Interviewer: The target is an IS200/IS605 family transposase, with this sequence: MEVTHVKSTPGARYHINYHLVWCPKYRCPVLVGKIQERLQGLLGEIAERWGIEVVAQEVMPDHIHLFVSAPPKFSPAQLAQLFKGTTSRVLRQEFPTEIDRHIWKVGTLWAPSYDVGTAGHVSASVIKRYILECQKL

The starting minibinder is: QVLETYPGPPDTPPPGDSEWVRLSDDEWLAVPKELLKPTASAYRMVRLKDGRRAVVRIRRDENGNPVAKRVSLN

The predicted pose of the binder on its target:
């Protein structure tokens, strides 16, 4: 597993790899169908807006794994807020009936907590192995 | 808005004002040139050869070639 930093050179950017995991309130399995597809697109849109790269994403019915490469100015808490805040607002606006049926509290889609880890090198096989180990626990 | 895949580089130019972009050996995309501009979002929903949908990151590399990589794992 690679370390979290790449040595900077003139004209090169410096990024940190994060693994974020979060779930809907009550772990309701609402992230399916059109909600899943919209969320998958939103994650890319948010990343693009803030200069963050999506390395990989996995949207399960009841949780999300997001692997990003981000500039060092972003803290883990800021990254979580950036992705969770916007996705909550947009998805509740576009799918109010589907979400309100399972999650009754106004202004809330996601459980308040999130998990975060750092990673130096992120590949599909490493990401899949990590996810499988987390799901077993 | 979902980009369709083609089984290989066709012998013909892509339809409309597009460029061919390889996702894999047998999954090629006809990407409208407006979507390859630096101001366009790099992330696109794509229909894979098996019919499933995936998110693909499409950008130009350091040589100006359009490259595509799948970023959604499911």
């Amino acid at each position: 597993m690679e370390v979290t930093h790449v040595k900077s050179t003139p004209g090169a950017r410096y990024h940190i790899n994060y693994h974020l995991v979060w779930c809907p309130k009550y772990r309701c399995p609402v992230l399916v169908g059109k909600i899943q597809e919209r969320l998958q697109g939103l994650l890319g849109e948010i990343a693009e807006r803030w200069g963050i790269e999506v390395v990989a994403q996995e949207v399960m019915p009841d949780h999300i794994h997001l692997f990003v490469s981000a500039p060092p100015k972003f803290s883990p808490a800021q990254l979580a807020q950036l992705f969770k805040g916007t996705t909550s607002r947009v998805l509740r606006q576009e799918f109010p009936t589907e979400i309100d049926r399972h999650i009754w509290k106004v202004g809330t889609l996601w459980a308040p907590s999130y998990d975060v880890g750092t990673a130096g090198h992120v590949s599909a096989s490493v990401i899949k192995r990590y996810i499988l180990e987390c799901q077993k626990l | 808005q979902v980009l369709e895949t083609y089984p290989g580089p066709p012998d013909t130019p892509p339809p409309g004002d597009s460029e061919w972009v390889r996702l894999s050996d047998d999954e090629w995309l006809a990407v409208p040139k407006e979507l390859l501009k630096p101001t366009a979002s790099a992330y696109r929903m794509v229909r894979l050869k098996d019919g499933r949908r995936a998110v693909v990151r499409i950008r130009r590399d350091e040589n100006g070639n359009p490259v595509a990589k799948r970023v959604s794992l499911n």

Every structure here, and every verdict on whether a mutation strengthens, weakens or preserves binding, comes from computation rather than measurement.

What happens with lysine in place of the binder's Val71?

Designer: The predicted effect is negative. A small hydrophobic loop residue becomes long and charged, but the binder has no reliable placement on the target before or after, so contacts cannot explain the loss.

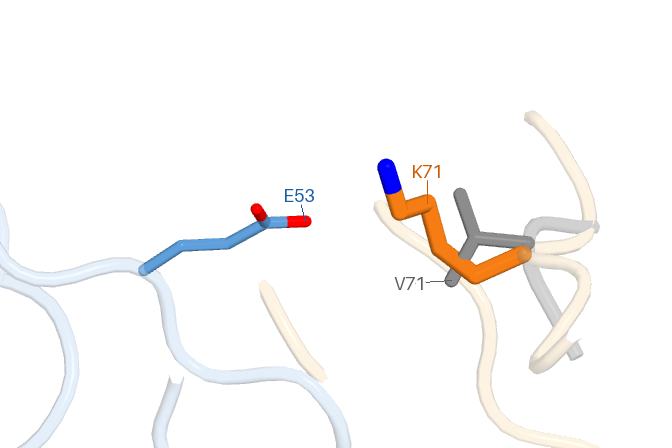
Lysine in place of Val71 near target Glu53, with the old binder overlaid on the new pose, the old side chain gray, the new one orange and target residues blue. Each close-up shows one of several predicted models, with close polar atoms joined by dashes; the text follows the consensus of the predictions, so the two can differ.

Interviewer: And serine in place of Thr39, in a binder loop?

Designer: Predicted binding is about the same. Serine keeps the hydroxyl and drops a methyl group, and the binder's position remains uncertain.

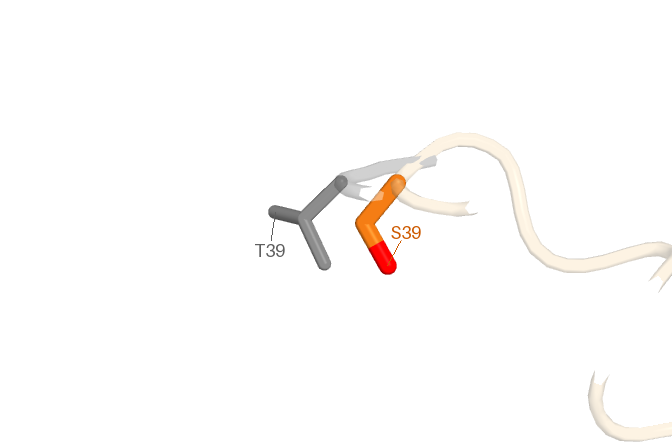
Serine in place of Thr39, with no target residue close enough to draw.

Interviewer: What about glycine in place of the binder's Asp26?

Designer: The predicted effect is neutral. This loop loses a negative charge and can flex more, but the glycine makes no lasting contact with the target.

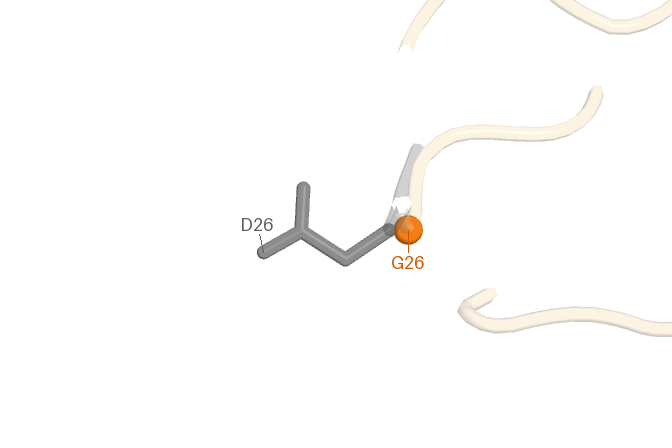
Glycine in place of Asp26, with no target residue in range.

Interviewer: How does asparagine in place of the binder's Ser72 fare?

Designer: That design is predicted to bind more weakly. A larger amide replaces the loop's hydroxyl, but neither version docks convincingly, leaving the cause unclear.

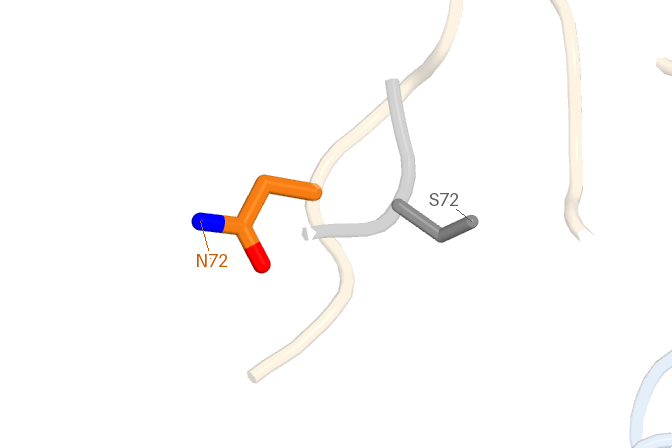
Asparagine in place of Ser72, with the old binder overlaid on the new pose and no target residue in range.

Interviewer: And glutamine in place of Arg53, on the binder's fourth strand?

Designer: It is a poorer predicted binder. Losing a positive charge might matter, though without a trustworthy pose I cannot name a lost partner.

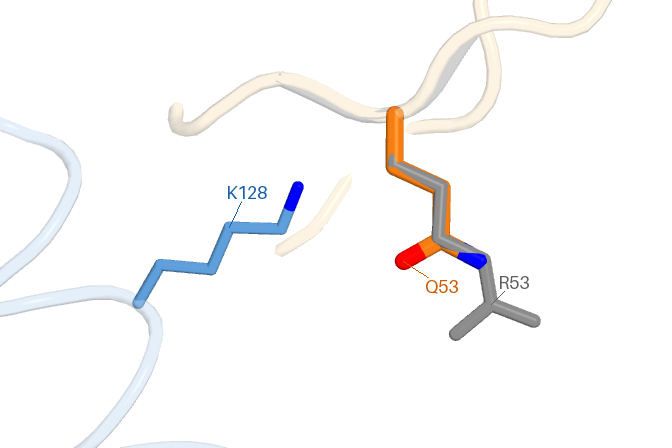
Glutamine in place of Arg53 near target Lys128, with the old binder overlaid on the new pose.

Interviewer: On the same strand, what does isoleucine in place of Val55 do?

Designer: It leaves predicted binding about level. The branched hydrophobic side chain grows slightly, and the docking stays unresolved.

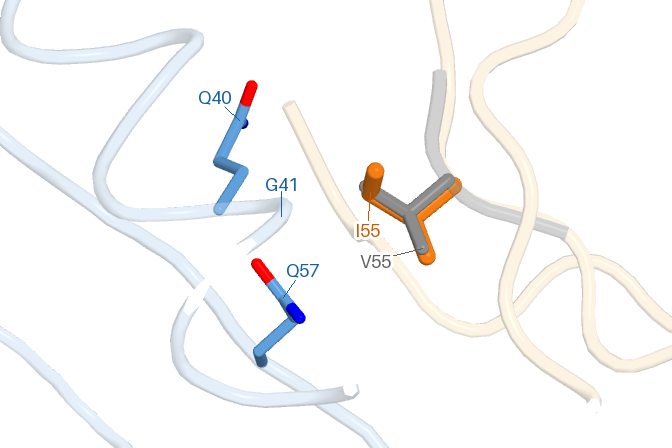
Isoleucine in place of Val55, near target Gln40, Gly41 and Gln57.

Interviewer: And serine in place of Val55?

Designer: The predicted effect is again neutral. A small polar side chain does no more to settle the binder on the target.

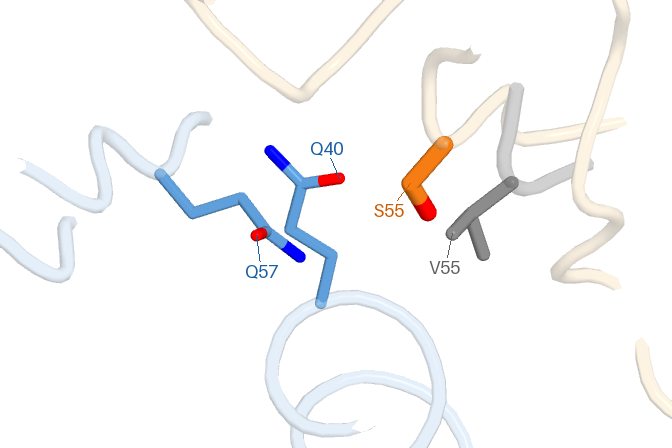
Serine in place of Val55, near target Gln40 and Gln57.

Interviewer: Methionine in place of Val55?

Designer: There is no clear predicted change with this longer, flexible side chain either. The position seems tolerant, although tolerance in a binder with no defined pose says little about a formed interface.

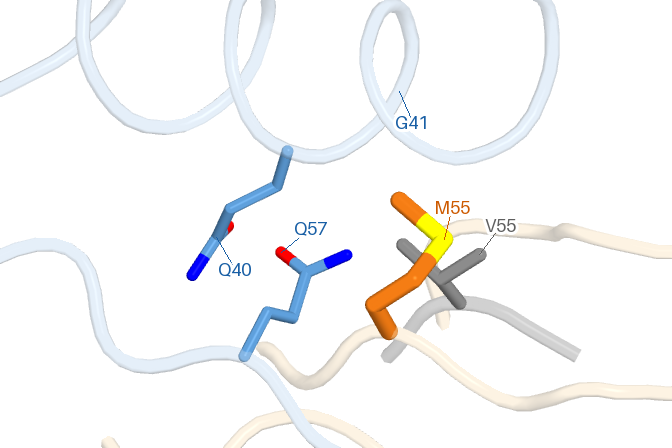
Methionine in place of Val55, near target Gln40, Gly41 and Gln57.

Interviewer: What about valine in place of Ala42, on the binder's third strand?

Designer: The predicted effect is negative. Valine generally suits strands, but it adds bulk, and no dependable contacts show why it loses here. The starting design remains the parent sequence.

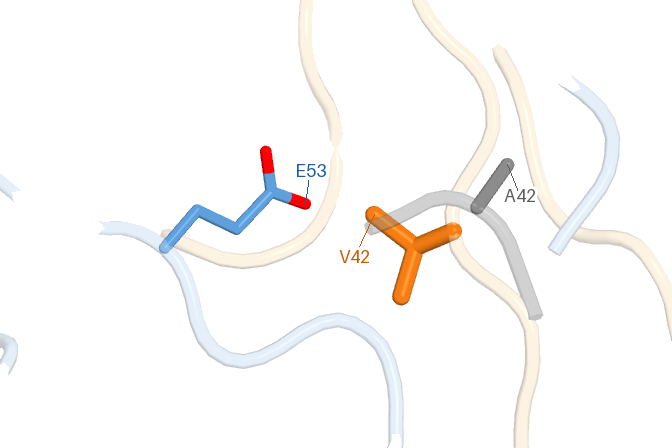
Valine in place of Ala42 near target Glu53, with the old binder overlaid on the new pose.

Interviewer: And phenylalanine in place of Leu73, in the binder's tail?

Designer: It is predicted to bind about as well as the parent sequence. Both side chains are large and hydrophobic, and neither gives a well-defined complex.

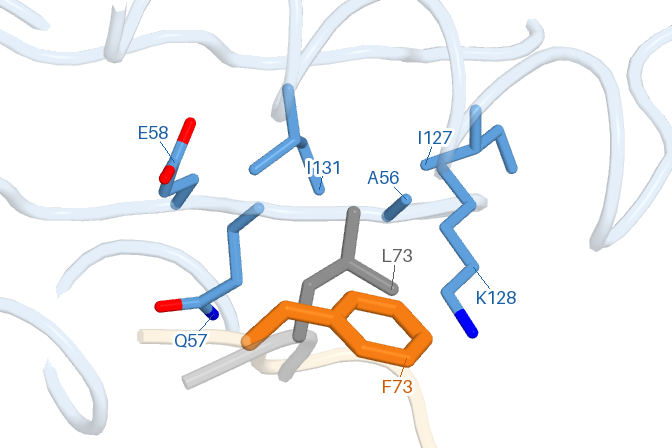
Phenylalanine in place of Leu73, near target residues including Ala56, Gln57, Glu58 and Ile131.

Interviewer: What comes of glutamine in place of Arg22, on the binder's first strand?

Designer: This design is predicted to bind more tightly, and it becomes the parent sequence. The binder now takes up a defined position, yet Gln22 has no persistent contact with the target. Any benefit from removing the charge is presumably indirect.

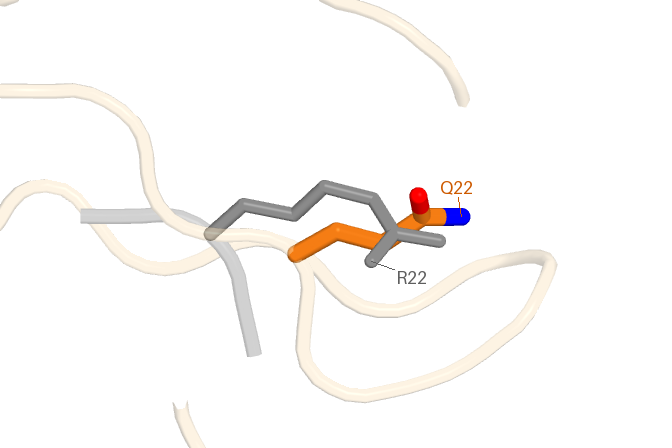
Glutamine in place of Arg22, with no target residue in range.

Interviewer: On that parent sequence, how does leucine in place of Ser41 do?

Designer: The predicted effect is strongly negative. In the parent sequence, this loop serine hydrogen bonds to Glu48 on a target helix. With leucine, the docking becomes uncertain. I infer that a greasy side chain is a poor neighbour for a carboxylate that previously had a hydroxyl partner.

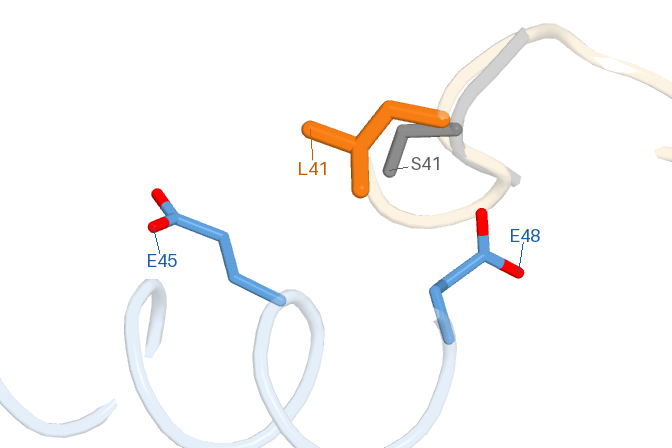
Leucine in place of Ser41, laid onto the earlier pose near target Glu45 and Glu48.

Interviewer: And glutamate in place of the binder's Leu73?

Designer: It is a much poorer predicted binder. Leu73 rests against the target's Tyr130 and Cys134, while its backbone hydrogen bonds to the backbone of target Gln57. The mutant has no reliable placement. A charge probably suits that hydrophobic contact badly, especially with the target's Glu58 nearby.

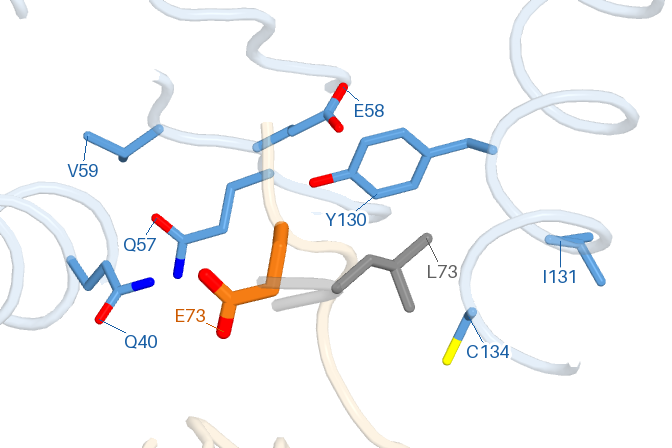
Glutamate in place of Leu73, laid onto the earlier pose near target Gln57, Glu58, Tyr130 and Cys134.

Interviewer: What about alanine in place of Leu73?

Designer: Binding is predicted to be weaker, though the loss is smaller than with glutamate. The pose again becomes uncertain. Alanine is uncharged but probably too short to replace leucine's packing. A need for hydrophobic bulk would also fit the neutral phenylalanine result, although that comes from the earlier parent sequence.

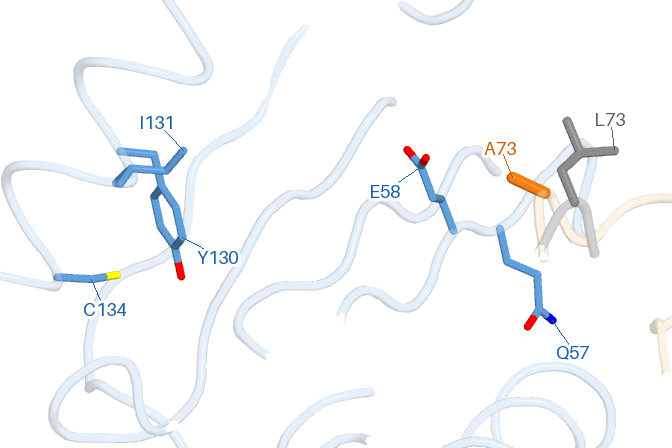
Alanine in place of Leu73, near target Gln57, Glu58, Tyr130, Ile131 and Cys134.

Interviewer: And phenylalanine in place of Tyr43, on the binder's third strand?

Designer: The predicted effect is negative. Tyr43 lies against the target's Gly44, Glu48 and Val54, and hydrogen bonds to the backbone of that valine. Phenylalanine keeps the ring but lacks the hydroxyl, and the binder loses its defined position. That suggests the hydrogen bond helps anchor the ring.

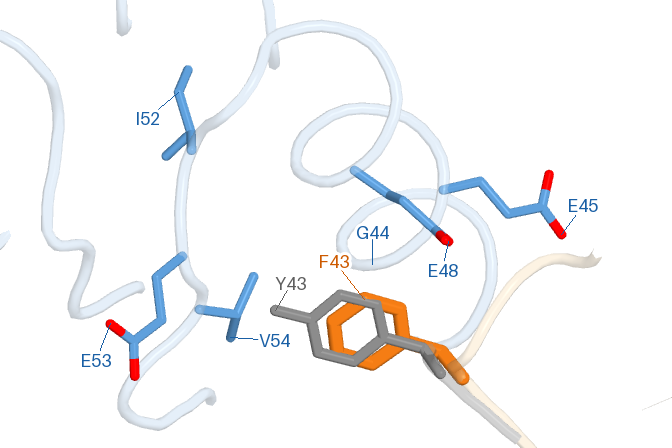
Phenylalanine in place of Tyr43, near target residues including Gly44, Glu48 and Val54.

Interviewer: How about histidine in place of Arg57, on the binder's fourth strand?

Designer: That design is predicted to bind far more weakly. Arg57 lies against Glu53 on a target strand, whereas histidine leaves the complex poorly defined. Being shorter and mostly uncharged, it probably offers that acidic residue neither the reach nor the attraction of arginine.

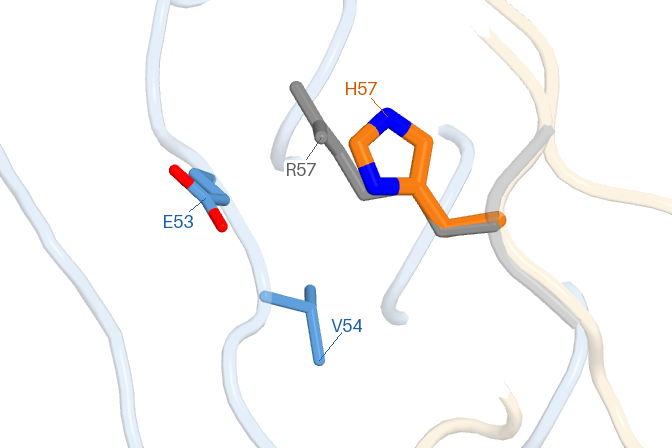
Histidine in place of Arg57, laid onto the earlier pose near target Glu53 and Val54.

Interviewer: What does lysine in place of Ala40, in a binder loop, do?

Designer: It gives a much better predicted binder, which becomes the parent sequence. Ala40 only grazes the target's Glu48, and the lysine holds no consistent contact in this design, so the visible changes lie elsewhere. Target Glu48 gives up a hydrogen bond to the backbone of binder Ala42, gains one to the backbone of binder Tyr43, and forms a salt bridge with binder Arg44. The binder's Val55 also settles against target Gln57. The added positive charge may favor a better seating on this acidic surface.

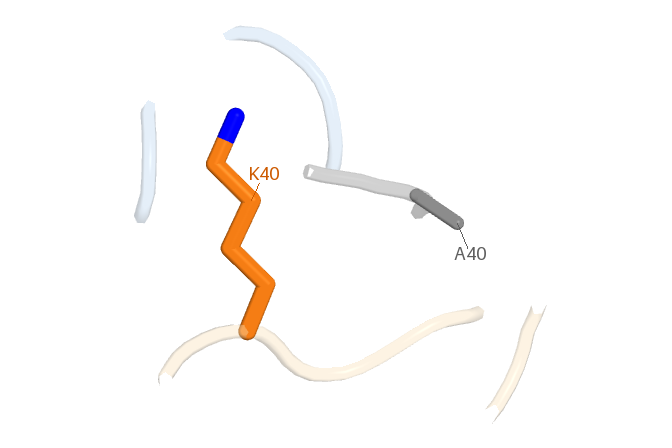
Lysine in place of Ala40, with the old binder overlaid on the new pose and no target residue in range.

Interviewer: And valine in place of Lys69, on the binder's fifth strand?

Designer: The predicted effect is positive, so this mutation is carried forward too. Neither residue touches the target consistently, so contacts do not explain the gain. Valine's preference for strands might steady the binder's fold.

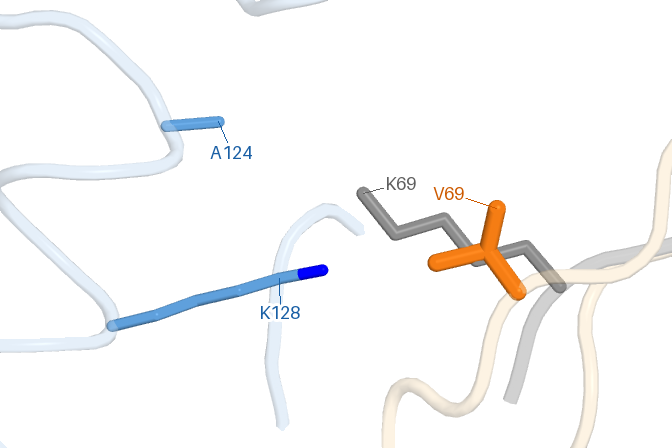
Valine in place of Lys69, near target Ala124 and Lys128.

Interviewer: What about tryptophan in place of the binder's Tyr43?

Designer: Predicted binding is far weaker. Tyrosine now nestles against the target's Gly44, Ala47, Glu48 and Val54, keeping its hydrogen bond to the Val54 backbone. With tryptophan, no dependable pose remains. The larger ring may not fit, and like phenylalanine it lacks the hydroxyl, so the site appears to need both tyrosine's size and its polar tip.

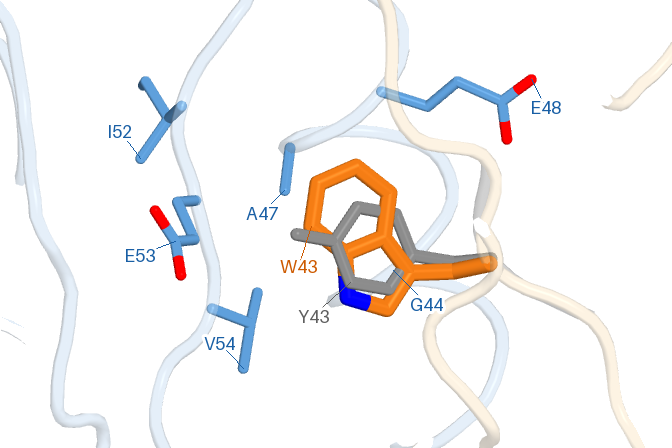
Tryptophan in place of Tyr43, laid onto the earlier pose near target residues including Gly44, Ala47, Glu48 and Val54.

Interviewer: Which design is best overall?

Designer: The one combining glutamine in place of Arg22, lysine in place of Ala40 and valine in place of Lys69. It is predicted to bind far more tightly than the starting design, with a confidently modelled interface. Its sequence is: QVLETYPGPPDTPPPGDSEWVQLSDDEWLAVPKELLKPTKSAYRMVRLKDGRRAVVRIRRDENGNPVAVRVSLN

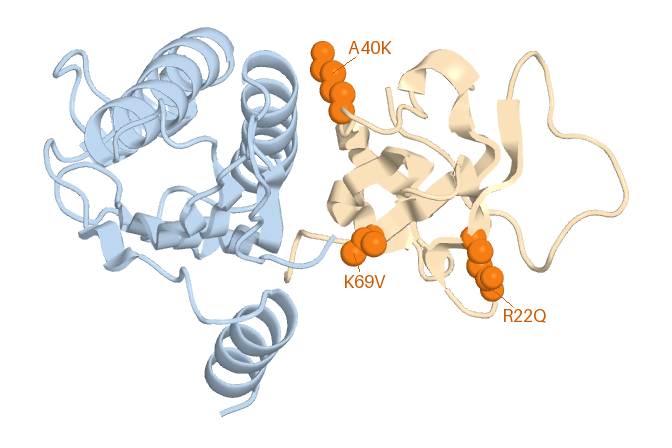
The final complex, with the target pale blue, the binder pale orange and side chains that differ from the start as orange spheres.

Interviewer: So what does this target want from a binder?

Designer: The predictions favor positive side chains facing its glutamates. In the final model, binder Arg44, Arg53 and Arg57 form salt bridges with target Glu48, Glu37 and Glu53 respectively. Binder Lys40 now also rests against Glu48, and binder Met45 against Glu37.

They favor tyrosine at binder position 43, bridging the target's helix and the strand at Val54, and a small hydrogen-bonding residue at position 41. The binder's tail runs along the target's strand, with Val71 and Leu73 pairing backbone to backbone with target Gln57, and Asn74 hydrogen bonding to target Gln40 and the Val59 backbone. Hydrophobic side chains suit this stretch: Val71 covers target Val54 and Val55, and Leu73 now lies against target Ala56 and Glu58.

On the binder, the predictions argue against phenylalanine or tryptophan at 43, leucine at 41, replacing the arginines at 53 and 57, charge at 71 or 73, and shrinking Leu73. They also favor keeping Gln22 and Val69, even though neither makes steady contact with the target.